# Substitutions in a nanobody directed at nucleoside diphosphate kinase

A helix-borne methionine, flanked by acidic residues on one side and hydrophobic ones on the other, marks this site on nucleoside diphosphate kinase from Methanocaldococcus jannaschii. The binder is a nanobody (VHH). All structures and binding effects described here are computed rather than measured.

Target sequence: MKERTFVALKPDAVKRKLIGKIIERFENKGFEIVAMKMIKLDREMAEKYYEEHKGKEFYERLINFMTSGRMIVMVVEGENAISVVRKMIGKTNPAEAEPGTIRGDFALTTPDNIIHASDSKESAEREIKLFFKEDEIFDK

Starting nanobody: QLQLVESGGGLVQAGGSMRLSCAASRNVDDYYVGWHRQAPGKQRELVAKIFFHITYYADSVKGRFTISRDNTKNTVYLQMNSLKVEDTAVYYCAARTNLGEKEYWGQGTQVTVSS

Co-folded model of the target and the binder:
């Protein structure tokens, strides 16, 4: 059964002009991109999106980073998309990400790790609904 | 050339409810749309904002106010429940495109909460 996951290309990926290179990875793997748009989070929306991290030491740095520029949000669809996309992006710390992964090939350090993907079916459903209406998601 | 027209303000007793409407002259589905308020002698403050399905509320109104939209009518609502005297202000609707810098503002609607 086809599965959907949420993917975000973070402001550093967009600033470094990695959008095309990262999208190519998903399409080469055989995934469908069924929704995609460019956004810029303002502070209030970033605070809402990351409210679970409020109060942690890294929180202000996270909010400032995620509001620093344009990002791409998308819905990627395919077989086992949640787990497969997470394997493709690699470990959160790019220095620990394997060569061949998106982070391993394109990123050097935290916090500049260029990409987010949902880590569970529950988080994928929640994150997709936050950024996309049903009529913005297109089946084949 | 987006135009915003607020309506629904007026006088209400403390503890009461009121719904404000912000009618947009065109589709605002991909805009940040928010309600701000300015009480006499105070600075204008953000009350609530909506962007796609993400909603934000100032701490002073959480649990009492709800922002929503009806995209078929190009209208954003602010439902205000459990109103307090300190909610008395002129309420302004504001909108900004996702990627743009220009903000559009309505003329404001007065909300007065009496004890």
């Amino acid at each position: 059964m086809k599965e959907r996951t949420f993917v975000a290309l973070k402001p550093d990926a967009v600033k470094r002009k990695l959008i095309g290179k990262i999208i190519e990875r998903f399409e080469n793997k055989g995934f469908e991109i069924v929704a995609m748009k460019m956004i810029k989070l303002d502070r209030e929306m970033a605070e809402k999106y990351y409210e679970e991290h409020k109060g942690k030491e890294f929180y202000e740095r996270l909010i400032n980073f995620m509001t620093s520029g344009r990002m791409i949000v998308m819905v990627v669809e395919g077989e086992n998309a949640i787990s497969v996309v997470r394997k493709m992006i690699g470990k959160t710390n790019p220095a620990e990400a394997e060569p061949g992964t998106i982070r391993g090939d394109f990123a050097l350090t935290t916090p500049d790790n260029i990409i987010h993907a949902s880590d569970s079916k529950e988080s994928a459903e929640r994150e997709i609904k936050l950024f996309f209406k049903e009529d913005e998601i297109f089946d084949k | 050339q987006l135009q915003l027209v607020e309506s629904g303000g007026g006088l209400v007793q403390a503890g009461g409810s009121m719904r404000l409407s912000c009618a947009a002259s065109r589709n605002v589905d991909d805009y940040y749309v928010g309600w701000h308020r300015q009480a006499p002698g105070k600075q204008r403050e953000l009350v609530a904002k909506i962007f796609f399905h993400i909603t934000y509320y100032a701490d002073s109104v959480k649990g009492r106010f709800t922002i929503s939209r009806d995209n078929t009518k190009n209208t954003v609502y602010l439902q205000m429940n459990s109103l307090k005297v300190e909610d008395t202000a002129v309420y302004y609707c504001a909108a900004r495109t996702n990627l743009g810098e220009k903000e559009y503002w309505g003329q404001g609607t007065q909300v007065t909460v009496s004890s």

Numbering is sequential along each chain and follows no antibody scheme. In the starting model that methionine, target Met45, meets binder Tyr32 from CDR1 and Lys49, Phe51 and Ile54 from CDR2. CDR2 also reaches the target helix bearing Leu130 and Phe131, while CDR3 lies along the target strand at Met38 and Ile39. Each mutant is made from, and compared with, the best design so far, called the template.

## 1. Phe51→Met + His53→Val

In CDR2, Phe51 rests against target Ile39 and Met45, while His53 contacts target Lys129, Leu130 and Lys133 and shares a backbone hydrogen bond with Leu130. If we introduce both substitutions, we see looser predicted binding. No reliable pose emerges; losing either ring may leave the surface less well covered.

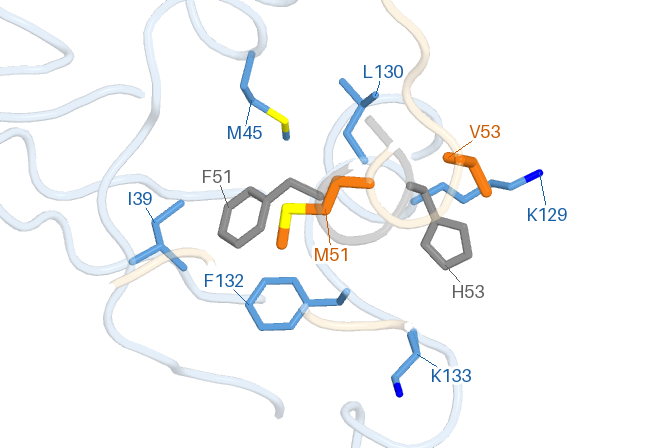
Phe51→Met + His53→Val near target Ile39, Met45, Lys129 and Leu130, with old side chains gray, new ones orange and target residues blue. In every panel, a dashed line is a polar contact in that particular model; the description keeps to bonds found in a majority of the models.

## 2. Ile50→Trp + Tyr56→Asn

Binder Ile50 only grazes target Met45, whereas Tyr56, also in CDR2, lies against target Glu44. The binder with this pair is a weaker predicted hit than the template. Its placement is uncertain, and either crowding by tryptophan or removal of the tyrosine ring could be responsible.

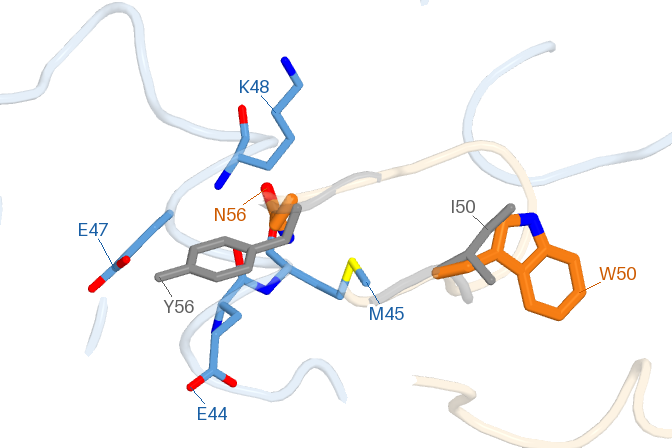
Ile50→Trp + Tyr56→Asn, laid onto the template's pose, near target Glu44, Met45 and Lys48.

## 3. Ile54→Leu + Asn98→Phe

Ile54 of CDR2 nestles among target Met45, Lys48, Leu130 and Phe131. Asn98 of CDR3 hydrogen-bonds to the target backbone at Met38 and Lys40 and touches Ile39. The computed consequence for complex formation is a loss. The new contacts are unresolved, but a phenyl ring cannot replace the amide's hydrogen bonds, which may contribute.

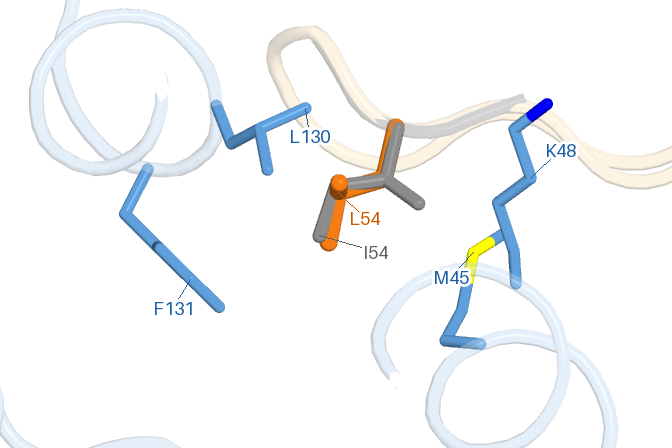
Ile54→Leu, laid onto the template's pose, among target Met45, Lys48, Leu130 and Phe131.

## 4. Asn98→Ser + Leu99→Gln

Beside binder Asn98 and its bonds to the target backbone, Leu99 covers target Met38 and Ile39. This mutant's modelled binding is weaker than that of the template. No dependable structure results. Serine may be too short to bridge the backbone groups, and polar glutamine may suit the hydrophobic strand poorly.

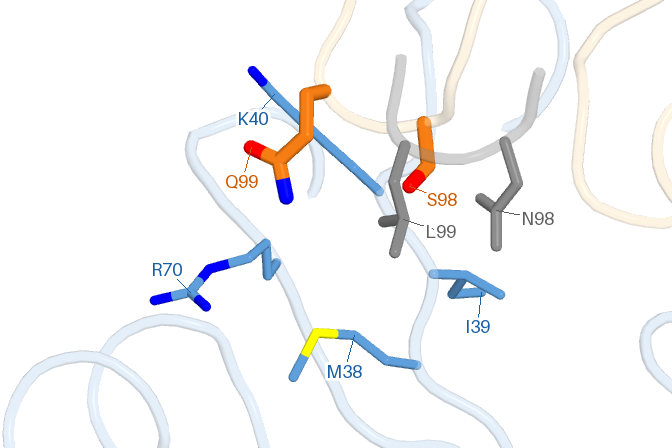
Asn98→Ser + Leu99→Gln beside target Met38, Ile39 and Lys40.

## 5. Tyr32→Thr + Thr55→Gln

Tyr32 of CDR1 hydrogen-bonds to the target backbone at Lys40 and Asp42 and presses on Asp42 and Met45; Thr55 of CDR2 merely brushes target Lys48. With these substitutions, interaction is predicted to be disfavoured. The pose is undetermined, though threonine at position 32 probably cannot reach the tyrosine's partners.

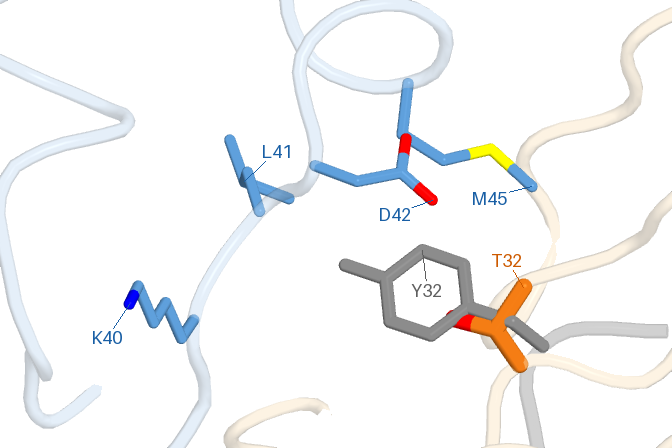
Tyr32→Thr beside target Lys40, Leu41, Asp42 and Met45.

## 6. Asp29→Ser + Phe52→Gly

Asp29 of CDR1 forms a salt bridge with target Lys133, and Phe52 of CDR2 leans on target Lys37 and Phe131. If we replace both, the computed binding loosens. The complex cannot be modelled with confidence. The lost charge, the missing ring and glycine's flexibility are all plausible causes.

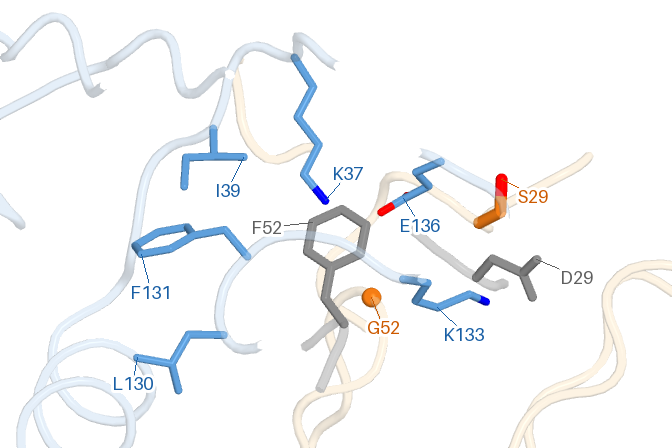
Asp29→Ser + Phe52→Gly near target Lys37, Phe131 and Lys133.

## 7. Tyr56→His

Binder Tyr56, which lies against target Glu44, now changes alone. The histidine mutant is expected to be a weaker hit than the template. Although no trustworthy pose is available, the result suggests that a smaller, more polar ring does not reproduce tyrosine's packing.

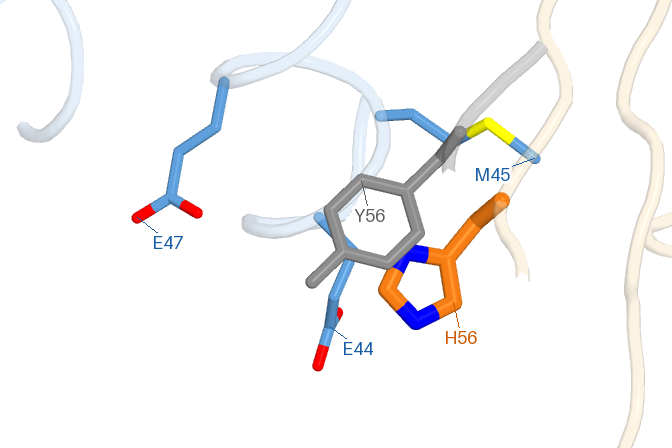
Tyr56→His beside target Glu44, Met45 and Glu47.

## 8. Asn98→Leu

Binder Asn98, bonded to the backbone of target Met38 and Lys40, gives way to a nonpolar residue of similar shape. The predicted effect on complex formation is a loss. Leucine's contacts remain uncertain, but its inability to form side-chain hydrogen bonds is the likely cost.

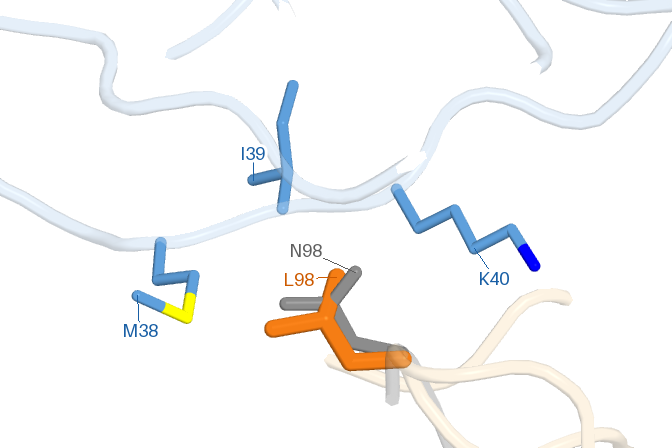
Asn98→Leu, laid onto the template's pose, beside target Met38, Ile39 and Lys40.

## 9. Lys49→Gln

Lys49 of CDR2 forms salt bridges with target Asp42 and Glu44 and stretches along Glu44 and Met45. Binding of the glutamine mutant is computed to be weaker than the template's. No clear pose is obtained. A neutral amide presumably complements this acidic pair less well than a positive charge does.

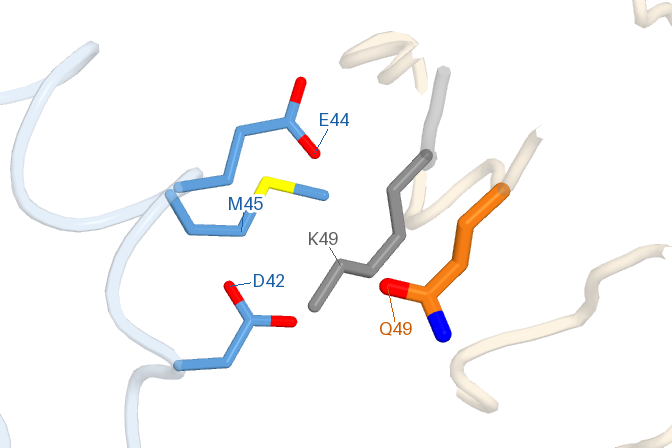
Lys49→Gln near target Asp42, Glu44 and Met45.

## 10. Phe52→Tyr + Ile54→Leu

Binder Phe52 contacts target Lys37 and Phe131, and binder Ile54 sits among target Met45, Lys48, Leu130 and Phe131. In this mutant, interaction is predicted to be favoured, and it becomes the template.

Tyr52 keeps the ring's contacts and adds a hydrogen bond to target Lys37, while Leu54 stays against target Met45, Leu130 and Phe131. The added hydroxyl or leucine's different branching could supply the gain. Leucine's presence here hints that Asn98→Phe is the liability in mutant 3.

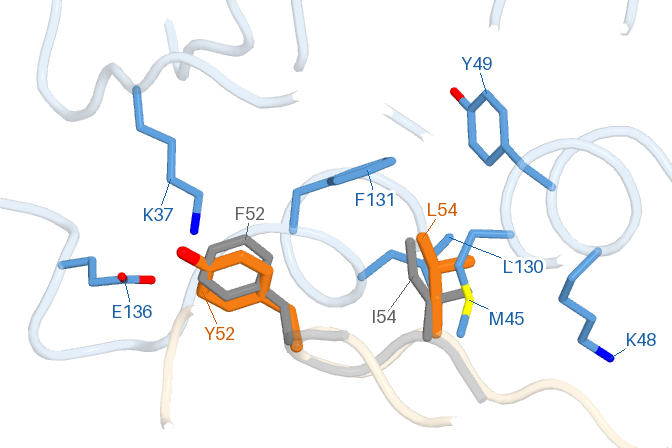
Phe52→Tyr + Ile54→Leu among target Lys37, Met45, Leu130 and Phe131.

## 11. Lys49→Tyr + Asn98→Gln

Binder Lys49 pairs with target Asp42 and Glu44, while binder Asn98 engages the target backbone at Met38 and Lys40. If we make both substitutions, we see far looser predicted binding. The model settles on no convincing arrangement. Tyrosine removes the charge, and glutamine's extra methylene may push its amide out of register.

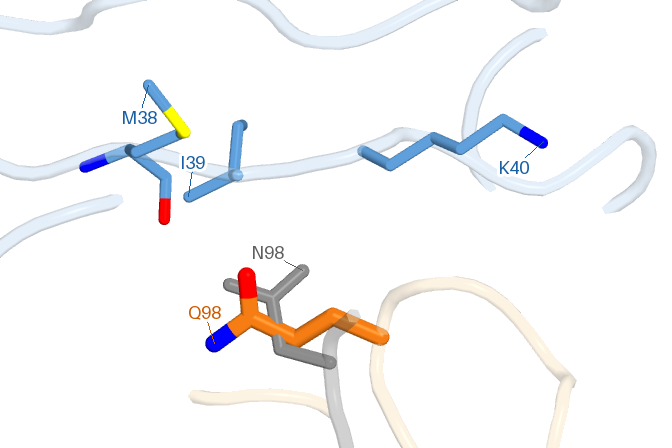
Asn98→Gln, laid onto the template's pose, beside target Met38, Ile39 and Lys40.

## 12. Thr55→Glu

In the template, binder Thr55 makes only glancing contact with target Met45 and Lys48. The binder with glutamate is a comparable predicted hit, and the template is unchanged. Glu55 is just as peripheral, which probably explains why the added charge is tolerated.

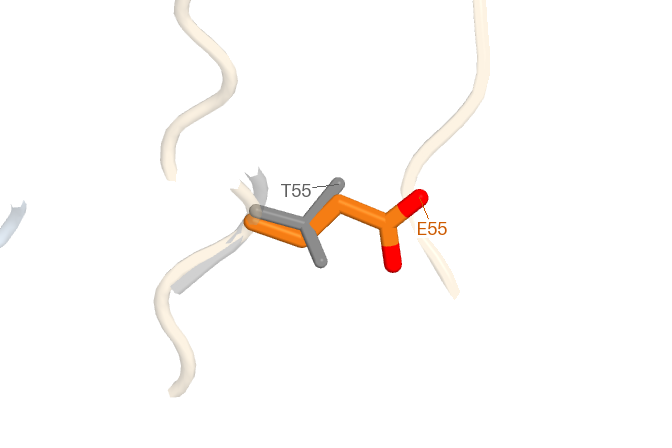
Thr55→Glu, with no target residue near enough to be drawn.

## 13. His53→Arg

Binder His53 now lies against target Lys129 and Leu130, hydrogen-bonding to the Lys129 backbone and, through its own backbone, to that of Leu130. The modelled consequence of arginine for complex formation is a gain, and the substitution is carried forward.

Arg53 retains the packing and the Leu130 bond but loses the bond to Lys129. These contacts do not explain the improvement.

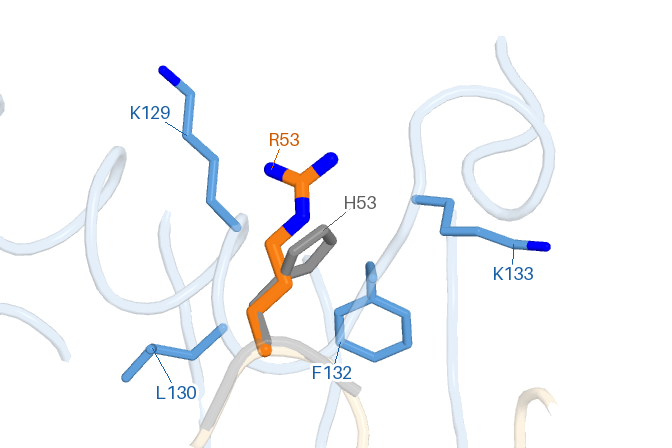
His53→Arg beside target Lys129, Leu130, Phe132 and Lys133.

## 14. Tyr52→Glu + Thr55→Trp

Binder Tyr52 rests on target Lys37 and Phe131, and binder Thr55 skims target Met45 and Lys48. The double mutant's predicted binding is much weaker than that of the template. Its geometry is unresolved. Any attraction between glutamate and Lys37 may fail to repay the lost aromatic packing, or the bulky tryptophan may disturb the loop.

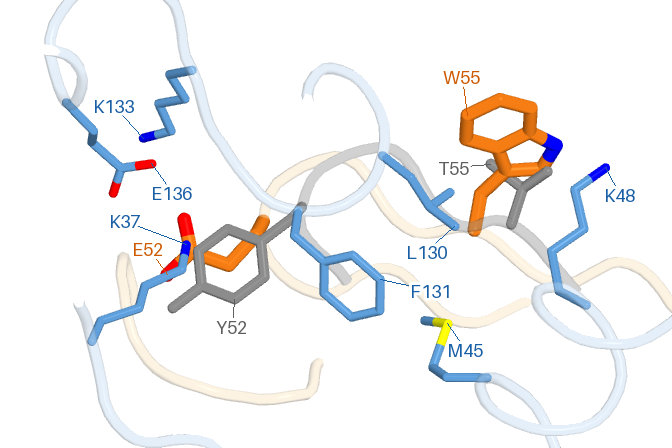
Tyr52→Glu + Thr55→Trp near target Lys37, Met45, Lys48 and Phe131.

## 15. Tyr32→Phe

This substitution removes only the hydroxyl through which binder Tyr32 bonds to the backbone of target Lys40 and Asp42. With phenylalanine, interaction is expected to be disfavoured.

The ring still meets target Asp42 and Met45, but the hydrogen bonds are gone, which likely accounts for the decline. Gains elsewhere do not compensate: binder Asp29 settles against target Lys133, and binder Tyr52 regains its hydrogen bond to target Lys37.

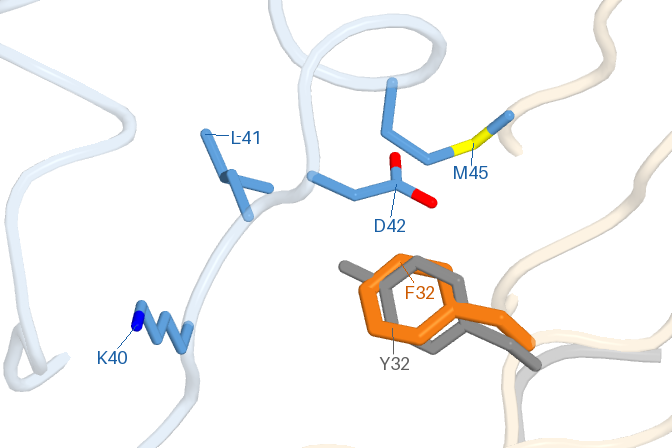
Tyr32→Phe beside target Lys40, Leu41, Asp42 and Met45.

## 16. Asn98→Glu

The amide of binder Asn98 still bridges the backbone of target Met38 and Lys40. If we introduce glutamate, the computed binding becomes far looser. No reliable complex is obtained. The longer, charged side chain cannot donate a hydrogen bond and is probably costly to bury near backbone carbonyls.

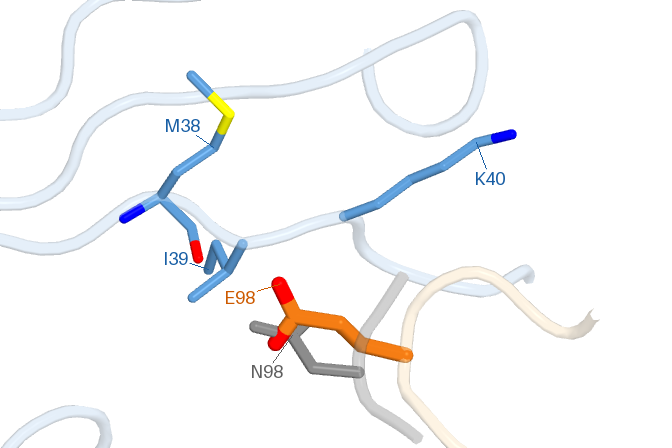
Asn98→Glu beside target Met38, Ile39 and Lys40.

## 17. Arg53→Glu

Binder Arg53 touches target Lys129 and Leu130 and pairs with the Leu130 backbone. The charge-reversed binder is a weaker predicted hit than the template. Glu53 preserves the same contacts, so they offer no explanation. An acid might seem suited to the nearby target lysines, but proximity alone does not guarantee a salt bridge.

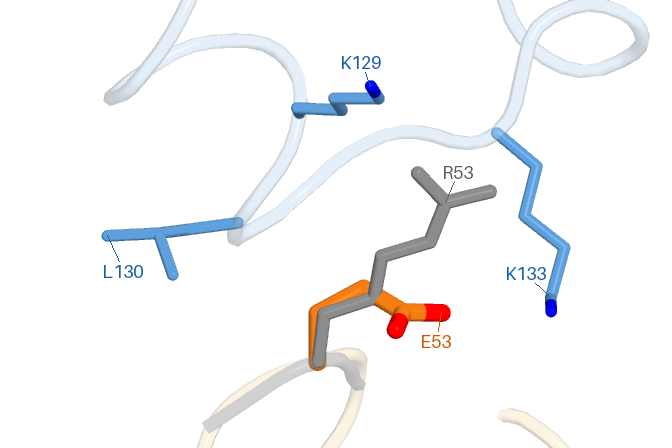
Arg53→Glu beside target Lys129, Leu130 and Lys133.

## 18. Thr55→Ile + Thr97→Ser

Thr55 of CDR2 scarcely reaches target Met45 and Lys48, and Thr97 of CDR3 has no persistent target contact. The predicted result for complex formation is a gain, and both substitutions are kept.

Ile55 remains marginal, and Ser97 likewise makes no lasting contact. An indirect effect on loop shape is possible, but the contacts reveal neither the cause nor which substitution matters.

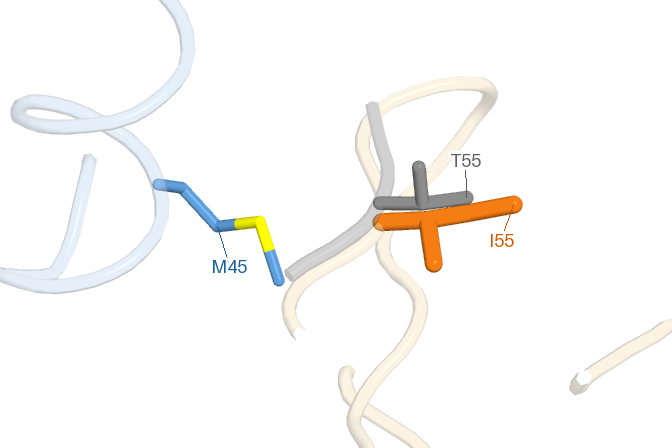
Thr55→Ile near target Met45.

## The highest-ranked design and the preferences of the site

The best design of the series carries Phe52→Tyr + His53→Arg + Ile54→Leu + Thr55→Ile + Thr97→Ser. Its predicted binding is far better than that of the starting nanobody, and its interface is modelled with moderate confidence.

Final nanobody: QLQLVESGGGLVQAGGSMRLSCAASRNVDDYYVGWHRQAPGKQRELVAKIFYRLIYYADSVKGRFTISRDNTKNTVYLQMNSLKVEDTAVYYCAARSNLGEKEYWGQGTQVTVSS

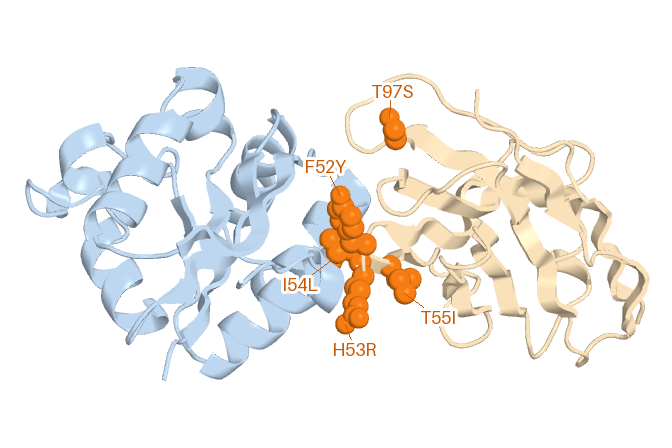
The whole final complex, with the target pale blue, the binder pale orange and side chains that differ from the start as orange spheres.

The predictions favour a binder that surrounds target Met45 with close packing and anchors it with well-placed polar groups. Single substitutions support a tyrosine at binder position 32 and an asparagine at 98 for bonding to the target backbone, a lysine at 49 for target Asp42 and Glu44, and a tyrosine at 56 against Glu44. At binder position 53, arginine is preferred to histidine or glutamate, although all keep the backbone bond to target Leu130.

Evidence for the hydrophobic contacts comes from paired substitutions and is less specific. It favours aromatic rings at binder positions 51 and 52, leucine at 54 between target Met45, Leu130 and Phe131, and leucine at 99 over target Met38 and Ile39. Binder Asp29 and Arg96 add salt bridges to target Lys133 and Asp42, respectively, though neither is tested alone. Peripheral binder position 55 accommodates threonine, glutamate or isoleucine.

The predictions argue against replacing binder Asn98, removing the Tyr32 hydroxyl, neutralising Lys49 or shrinking the aromatic side chains at 51, 52 and 56. They also discourage placing an acid at 52 or 53 merely because a target lysine is close.